Target, a 2Fe-2S ferredoxin-type domain-containing protein from Chlamydiota: MVKIKFHQAQKELNVSSGSEFLDIPGLPIQFGCKHGTCGTCSIRILCGMENLTKISPREGQTLKQKDLDPTHRLACQCAINGPVEIF

Starting binder, a nanobody: QVQLVESGGGLVQPGGSLRLSCAASGFTLNDYYTYWVRQAPGKGPEWLSHMSAKSGTTKYTDSVKGRFTISRDNAKNTLYLQMNSLKPDDTAVYYCVAASAEYGSPPYWGQGTQVTVSS

Modelled complex:
């Protein structure tokens, strides 16, 4: 079990390692396209970036195009493999 | 060897001002997204402000907008946070953070500097 914590939403969950954010019910995240192109599911990582799925060139390009700085990830492109805390 | 070292914290009365410094070594701040985070006792960490790599575009969270100013001196490789009109609610440990322009990389953190606003 690994911890995912949302500080602003005041929510904390324990999930199985390797869980995809898309499959975790009750996250305080709004999903849109789910393909890493719209940016609706953007989250700002406080710590644990290394515990998320390795970023792809497509995800990186979308973040840049949406003017989201390198502290961000697209949750729809992420699985969690260790503790992560989100702003 | 990469390092961020914050300084300039201390005890100040409400309405006062402080300037925090964050000296970077081992890398060039201008190439990084740099930001300030604070953590008050019993609260979660709060993202306050950032400065974009190269361009130096700034953004602020609403609770500090108009009172705090982020700036960078590239010649000194140092990030600053000027804090004016300080309130007791600003009492926290303040952290300097630098994120690589390469997406998906973990950022570097300073050790933090304590700011206490009390009469």
């Amino acid at each position: 079990m690994v911890k995912i914590k949302f500080h602003q939403a005041q929510k904390e969950l324990n999930v199985s390692s390797g869980s995809e954010f898309l499959d975790i019910p009750g996250l305080p995240i709004q999903f849109g396209c789910k393909h890493g192109t719209c940016g609706t599911c953007s989250i700002r990582i406080l710590c644990g970036m290394e515990n998320l799925t390795k970023i792809s060139p497509r995800e990186g390009q979308t973040l840049k195009q949406k003017d989201l700085d390198p502290t961000h990830r697209l949750a729809c492109q992420c699985a969690i493999n260790g503790p992560v805390e989100i702003f | 060897q990469v390092q961020l070292v914050e300084s300039g914290g201390g005890l100040v009365q409400p309405g006062g001002s402080l300037r925090l410094s964050c000296a970077a070594s081992g890398f060039t701040l201008n190439d990084y997204y740099t930001y300030w985070v604070r953590q008050a006792p019993g609260k979660g960490p709060e993202w306050l402000s950032h400065m974009s790599a190269k361009s130096g575009t700034t953004k602020y969270t609403d609770s500090v907008k108009g009172r705090f100013t982020i700036s960078r001196d590239n010649a000194k490789n140092t990030l600053y946070l000027q804090m004016n009109s300080l309130k007791p609610d600003d009492t926290a440990v303040y952290y300097c953070v630098a994120a690589s322009a390469e997406y998906g990389s973990p950022p570097y953190w300073g050790q933090g500097t304590q700011v206490t606003v009390s009469s």

Proteins of this type hold an iron-sulfur cluster and typically serve in electron transfer. Residues of both chains are numbered sequentially from the first one shown, so the nanobody numbers follow no antibody scheme.

The target surface facing the starting binder mixes greasy and charged patches. I55, L63, L68 and P70 form a largely nonpolar area with K64 and D69 at its edge. T71 lies beside it, and L46, F87, H7 and R44 complete the site. On the binder, Y33 and Y35 in CDR1 pack against D69, P70 and T71. Y103 in CDR3 covers the nonpolar area, and its side chain hydrogen-bonds to the backbone of L68. The framework residues V37, P45, W47 and W109 rest on L46, F87, H7 and R44.

All structures here are computed models, and each effect is inferred by comparing the predicted interfaces of two designs; nothing was measured. Each design is compared with the template, the best design up to that point.

## Design 1: Y35D, Y103R

The first design carries two substitutions. Y35, in CDR1, packs on T71 of the target. Y103, in CDR3, packs on I55, L63, K64, L68, D69 and P70, and bonds to the backbone of L68. Together the substitutions are predicted to weaken binding by a large margin, and the template stays as it was. The model finds no reliable placement for D35 or R103, so their contacts cannot be read. A likely reason is that two charged side chains replace aromatic rings that had covered nonpolar surface.

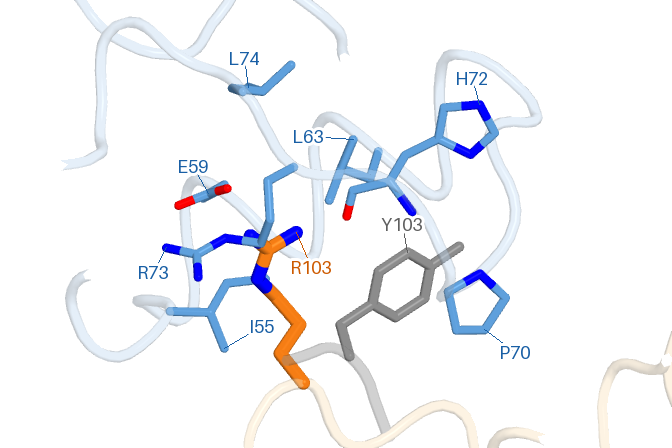
Close-up of Y103R near target residues I55, L63, P70 and R73, with the old side chain in gray, the new one in orange and the target in blue. Here and below, any dashes link polar atoms that lie close in one sampled model; some don't hold up in repeat predictions, and the text doesn't count them.

## Design 2: Y103Q, G104A

Both substitutions are in CDR3. Y103 makes the broad contact described above, while its neighbor G104 only grazes M49, I55 and P70. The predicted effect of the pair is negative, and the template is kept. Q103 still packs on I55 and P70 but loses L63, K64, L68 and D69, along with the bond to the L68 backbone. A104 makes no lasting contact. The smaller, non-aromatic glutamine probably covers less of the nonpolar patch, though the share of each substitution is not separated.

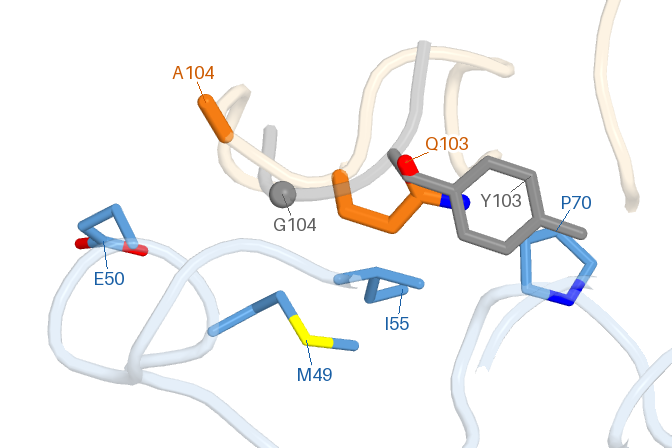
Close-up of Y103Q and G104A beside target residues M49, E50, I55 and P70.

## Design 3: T34N, E102D

T34 lies in CDR1 and E102 in CDR3, and neither has a lasting contact with the target. This pair is predicted to strengthen binding, and the design becomes the new template. N34 and D102 do not touch the target either. The one recorded gain is elsewhere, where the side chain of K59 in CDR2 now hydrogen-bonds to the backbone of D67. That bond may contribute, but the contacts do not show how either substitution would bring it about.

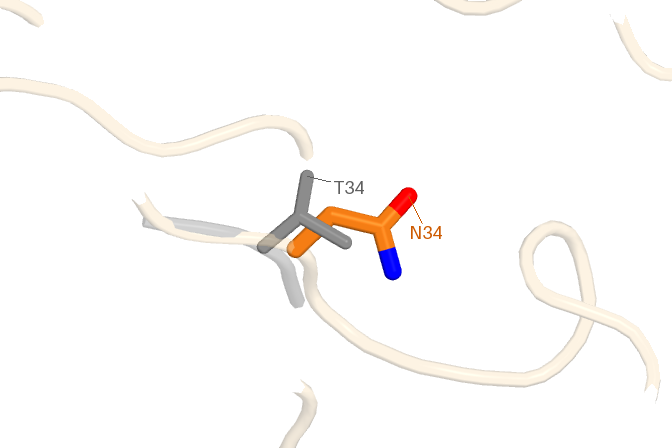
Close-up of T34N, with no target residue near enough to be drawn.

## Design 4: Y33I, Y103W

Y33, in CDR1, packs on D69 and P70 of the target, and Y103 holds its place over I55, L63, K64, D69 and P70. With both replaced, binding is predicted to weaken, so the template does not change. The binder settles in a different pose. I33 merely grazes T71, while W103 moves to I45, L46, M49 and T71 and forms a backbone-to-backbone hydrogen bond with G48. Because the whole pose shifts, the loss cannot be assigned to either residue. Tryptophan is aromatic but bulkier than tyrosine, and may not fit the same space.

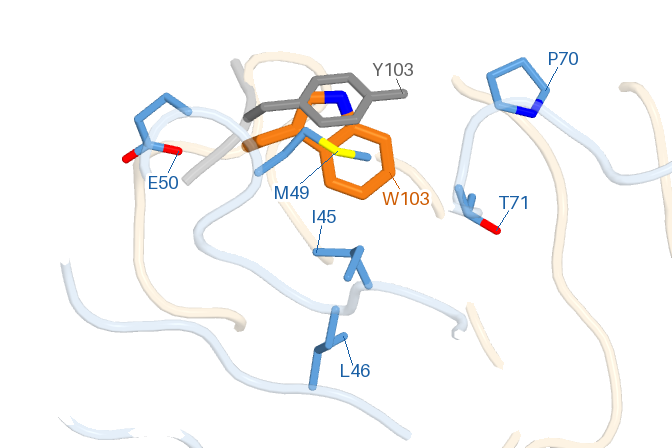
Close-up of Y103W near target residues I45, L46, M49 and T71.

## Design 5: Y35L, G104Y

In the template, Y35 hydrogen-bonds to D69 and packs on D69 and T71, and G104 lightly touches M49 and I55. The predicted effect of this pair is strongly negative, and the template stands. L35 makes only slight contact with R44 and T71, whereas Y104 packs on K54. H50, in CDR2, gains a hydrogen bond to D69, which evidently does not make up for the rest. Leucine has no polar group to offer D69, a plausible part of the loss, although the large side chain at 104 may also contribute.

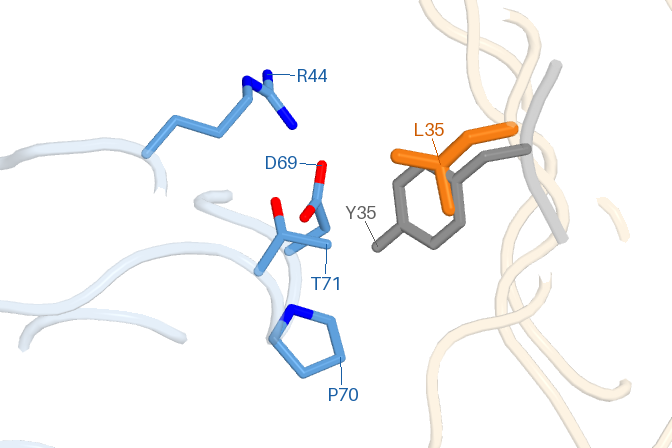
Close-up of Y35L beside target residues R44, D69, P70 and T71.

## Design 6: T58I

T58 is in CDR2 and has no lasting contact with the target. Replacing it alone is predicted to weaken binding, and the template remains. I58 does not reach the target either, and W47 even gains packing on L46. The contacts therefore do not explain the result.

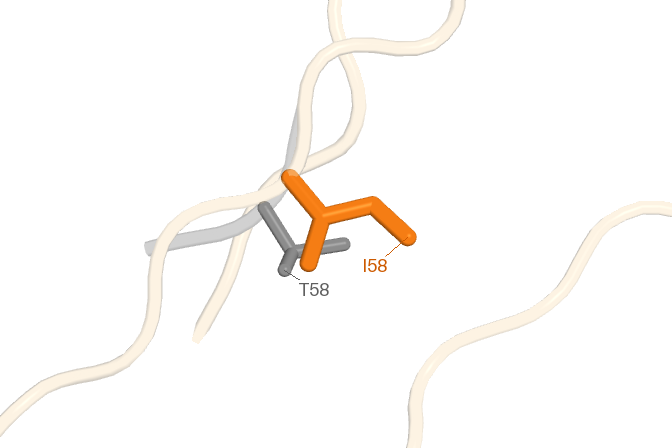
Close-up of T58I, with no target residue near enough to be drawn.

## Design 7: P107I

P107 sits near the end of CDR3 and makes no lasting contact with the target. The predicted effect of this single substitution is positive, and the design becomes the new template. I107 packs on I45 and T71. Nearby, W47 gains packing on L46, and the side chain of W109 hydrogen-bonds to the L46 backbone. There are costs: H50 no longer packs on D69, K59 loses its bond to the D67 backbone, and Y103 loses I55. The likely benefit is a nonpolar side chain meeting the nonpolar I45.

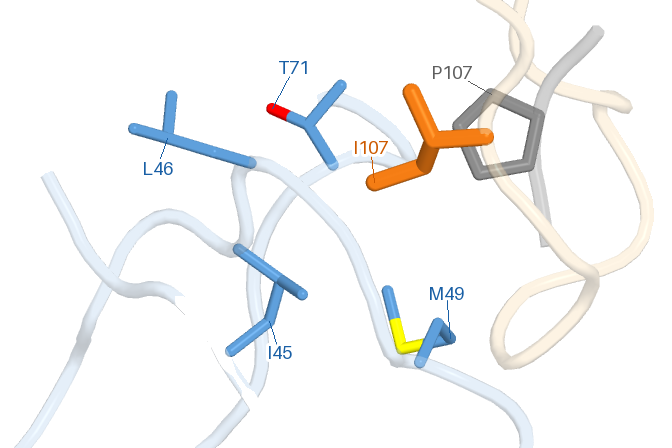
Close-up of P107I near target residues I45, L46, M49 and T71.

## Design 8: Y33D, A101T

Y33 packs on D69 and P70, and A101, in CDR3, lightly touches P70. The two substitutions together are predicted to weaken binding, and the template is retained. D33 keeps P70 but loses its packing on D69, and T101 touches P70 as lightly as alanine did. I107 gains M49. An aspartate facing the target's own D69 probably suffers from like charges.

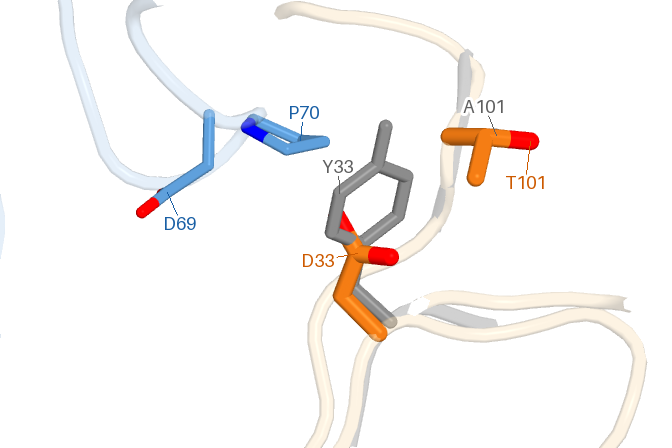
Close-up of Y33D and A101T beside target residues D69 and P70.

## Design 9: Y33N, Y103Q

Here both tyrosines change to amides. Y33 packs on D69 and P70; Y103 packs on L63, K64, D69 and P70 and bonds to the L68 backbone. Binding is predicted to weaken greatly, and the template carries on. Neither new side chain has a placement that can be trusted, so no contacts can be compared. Losing two aromatic surfaces at once is the simplest explanation.

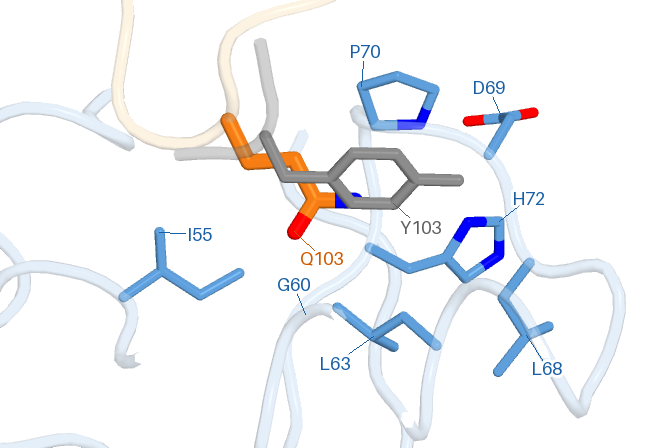
Close-up of Y103Q near target residues I55, L63, L68, D69 and P70.

## Design 10: Y35K, S105I

Y35 bonds to D69 and packs on D69 and T71, while S105, in CDR3, just touches M49. For this pair the predicted effect is negative and large, leaving the template in place. The model gives no dependable position for K35 or I105. A lysine might be expected to suit the acidic D69, yet no such benefit appears, and the cause stays unclear.

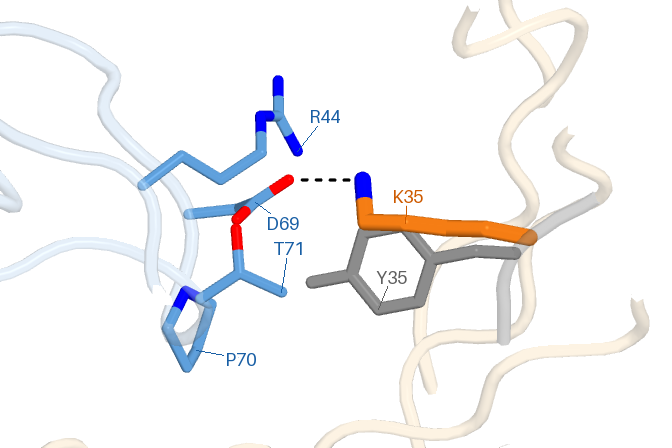
Close-up of Y35K beside target residues R44, D69, P70 and T71.

## Design 11: S100T

S100, at the start of the CDR3 contact region, lightly touches P70. Its replacement by threonine is predicted to weaken binding, and the template is unchanged. T100 touches P70 just as lightly, and Y103 even regains packing on I55. Nothing in the contacts accounts for the loss.

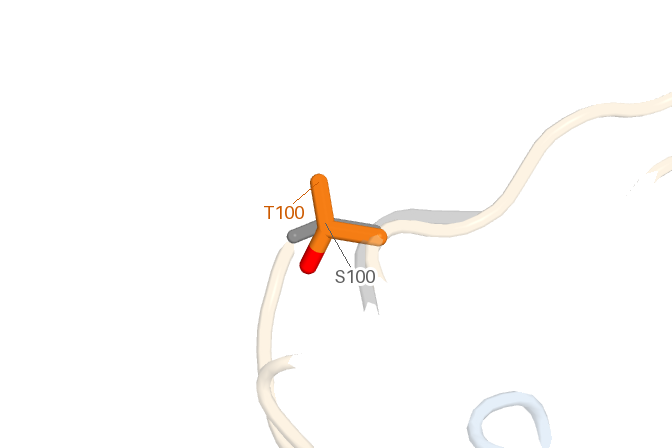
Close-up of S100T, with no target residue near enough to be drawn.

## Design 12: G104N, I107P

G104 grazes M49 and I55, and I107 packs on I45 and T71. This design is predicted to weaken binding strongly, so the template holds. N104 brushes K54 and I55, and P107 has no lasting contact. W47 loses L46 and T71, and Y103 loses its bond to the L68 backbone. V37 gains F87, and the backbone of P45 bonds to Q8. Losing the nonpolar contact at 107 probably accounts for part of the drop, since P107I on its own had the opposite effect; the part played by N104 is unknown.

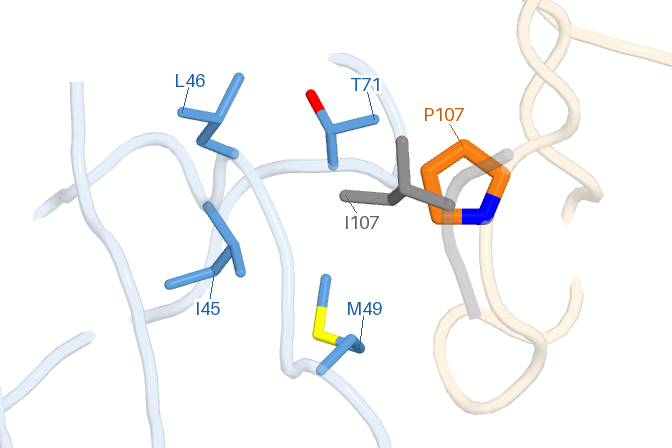
Close-up of I107P near target residues I45, L46, M49 and T71.

## Design 13: K59N

K59, in CDR2, forms a salt bridge with D67. Substituting asparagine has a neutral predicted effect, and the template is kept. N59 makes no lasting contact, so the salt bridge is lost at no predicted cost. A charge pair at a watery surface often adds little, which may be the case here.

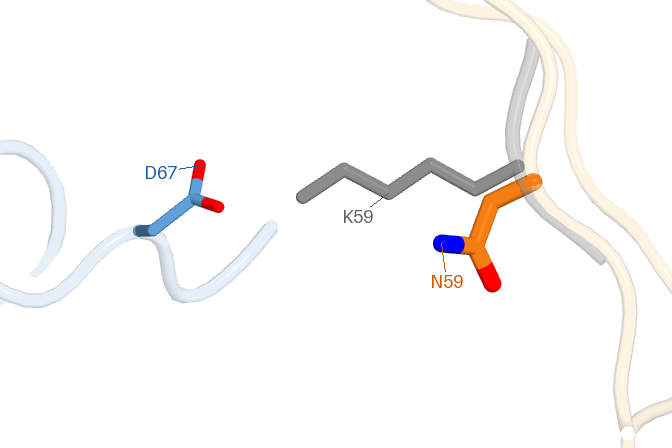
Close-up of K59N beside target residue D67.

## Design 14: Y33E

This design changes Y33 alone, the CDR1 residue that packs on D69 and P70. Binding is predicted to weaken, and the template remains. E33 packs on P70 but no longer on D69, while Y103 gains I55. As with aspartate at this position, a negative charge near D69 is probably unfavorable, and here no second substitution clouds the result.

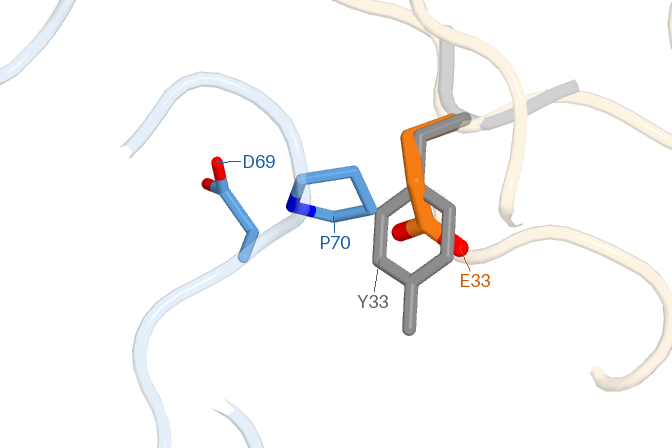
Close-up of Y33E near target residues D69 and P70.

## Design 15: Y33D, Y35L

Both CDR1 tyrosines are replaced. Y33 packs on D69 and P70, and Y35 bonds to D69 and packs on D69 and T71. The pair has a large negative predicted effect, and the template stays. D33 keeps only P70 and L35 only T71. V37 gains F87, H50 gains packing on D69 and I107 gains M49, but W47 loses L46, T71 and F87. Neither new side chain packs on D69 as the tyrosines did, which plausibly contributes.

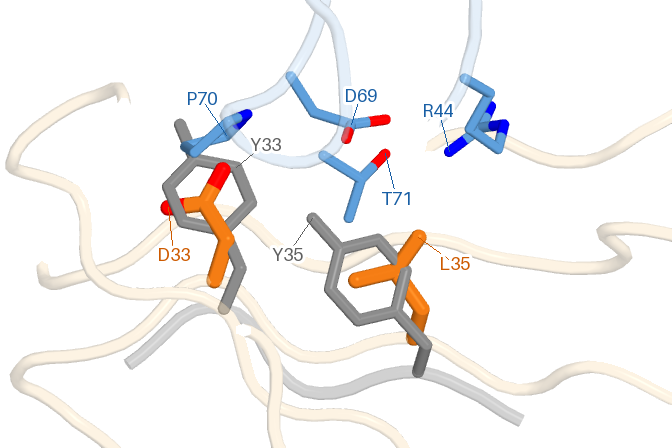
Close-up of Y33D and Y35L beside target residues R44, D69, P70 and T71.

## Design 16: Y33W

Y33 is again the only residue changed, and it packs on D69 and P70. Tryptophan is predicted to leave binding about the same, and the template is not replaced. W33 packs on the same two residues. I107 gains M49, and the salt bridge between K59 and D67 disappears. One aromatic ring seems able to stand in for another here.

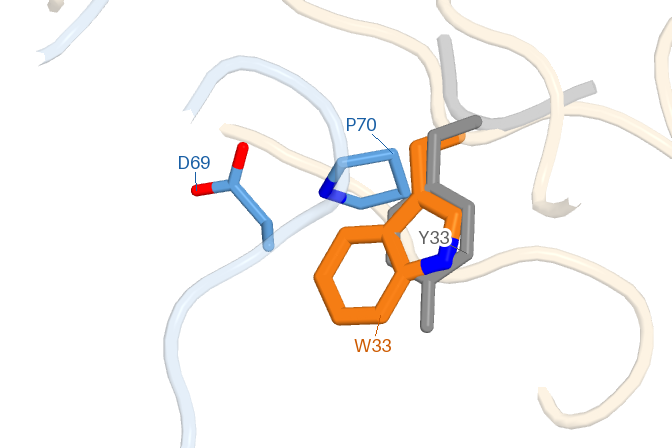
Close-up of Y33W near target residues D69 and P70.

## Design 17: Y35N, I107Q

Y35 bonds to D69 and packs on D69 and T71, and I107 packs on I45 and T71. Together these substitutions are predicted to weaken binding, and the template persists. N35 only grazes D69 and T71. Q107 exchanges its packing for a side-chain hydrogen bond to the I45 backbone. V37 gains F87, and H50 both bonds to and packs on D69, but W47 loses L46 and T71. Two polar side chains probably recover too little of the lost packing, with the shares unresolved.

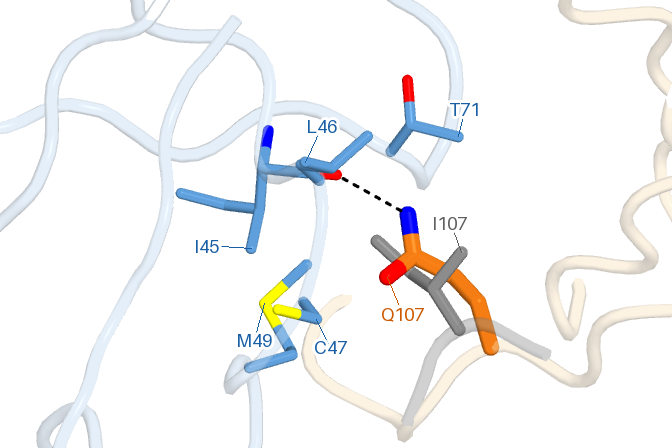
Close-up of I107Q beside target residues I45, L46, M49 and T71.

## Design 18: Y35H, G104A

Y35 bonds to D69 and packs on D69 and T71; G104 grazes M49 and I55. This pair is predicted to strengthen binding, and the design becomes the new template. H35 still packs on D69 and T71 but no longer bonds to D69, a bond that H50 now makes. A104 lightly touches E50. V37 gains F87 and the backbone of P45 bonds to Q8, while W47 gives up L46, T71 and F87. Histidine is both aromatic and polar, which may suit D69 and T71, though the effect of A104 is not separated.

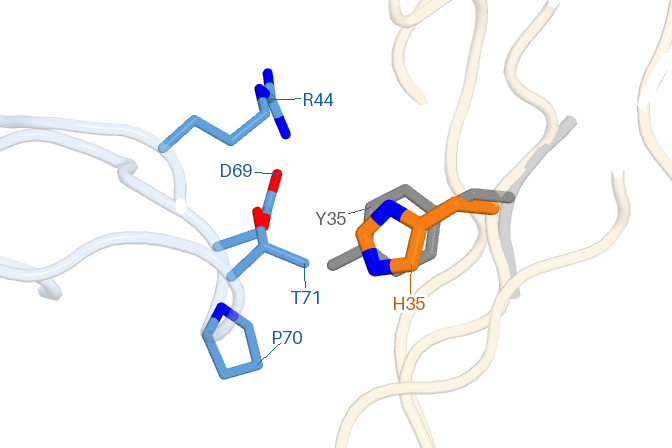
Close-up of Y35H near target residues R44, D69, P70 and T71.

## The best design

The last template is the best design overall, with T34N, Y35H, E102D, G104A and P107I. It is predicted to bind far more strongly than the starting binder.

Best binder: QVQLVESGGGLVQPGGSLRLSCAASGFTLNDYYNHWVRQAPGKGPEWLSHMSAKSGTTKYTDSVKGRFTISRDNAKNTLYLQMNSLKPDDTAVYYCVAASADYASPIYWGQGTQVTVSS

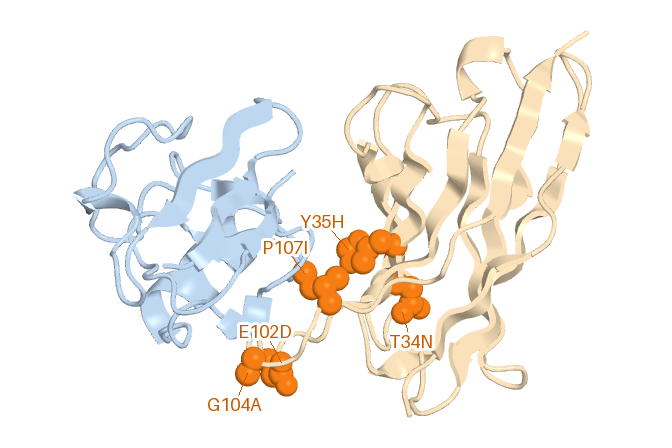
The whole complex, with the target in pale blue, the binder in pale orange and the side chains that differ from the starting binder as orange spheres.

## What this target wants from a binder

The predictions favor an aromatic side chain at 33, against D69 and P70. Tyrosine and tryptophan score alike there, glutamate alone is worse, and aspartate, asparagine and isoleucine appear only in losing pairs. Acids are best avoided beside D69.

Position 35 favors a ring with a polar group, facing D69 and T71. Histidine is in the best design, whereas aspartate, leucine, lysine and asparagine all occur in losing ones. Every change there came with a partner, so this preference is less certain.

At 103, tyrosine remains the choice, spanning I55, L63 and P70. Arginine, glutamine and tryptophan all accompany losses, again never alone. At 107, a nonpolar side chain that reaches I45 and T71 is favored: isoleucine beats proline in a direct comparison, and glutamine fares worse in a pair.

Position 104 seems to want something small, since tyrosine and asparagine fall in losing pairs. Alanine appears once in a losing pair and once in the best design, so the evidence is mixed. The salt bridge from K59 to D67 looks dispensable.

Contacts are not the whole story. T58I and S100T each weaken predicted binding without losing a target contact, so these quiet positions are best left alone. T34N and E102D help as a pair for reasons the contacts do not reveal.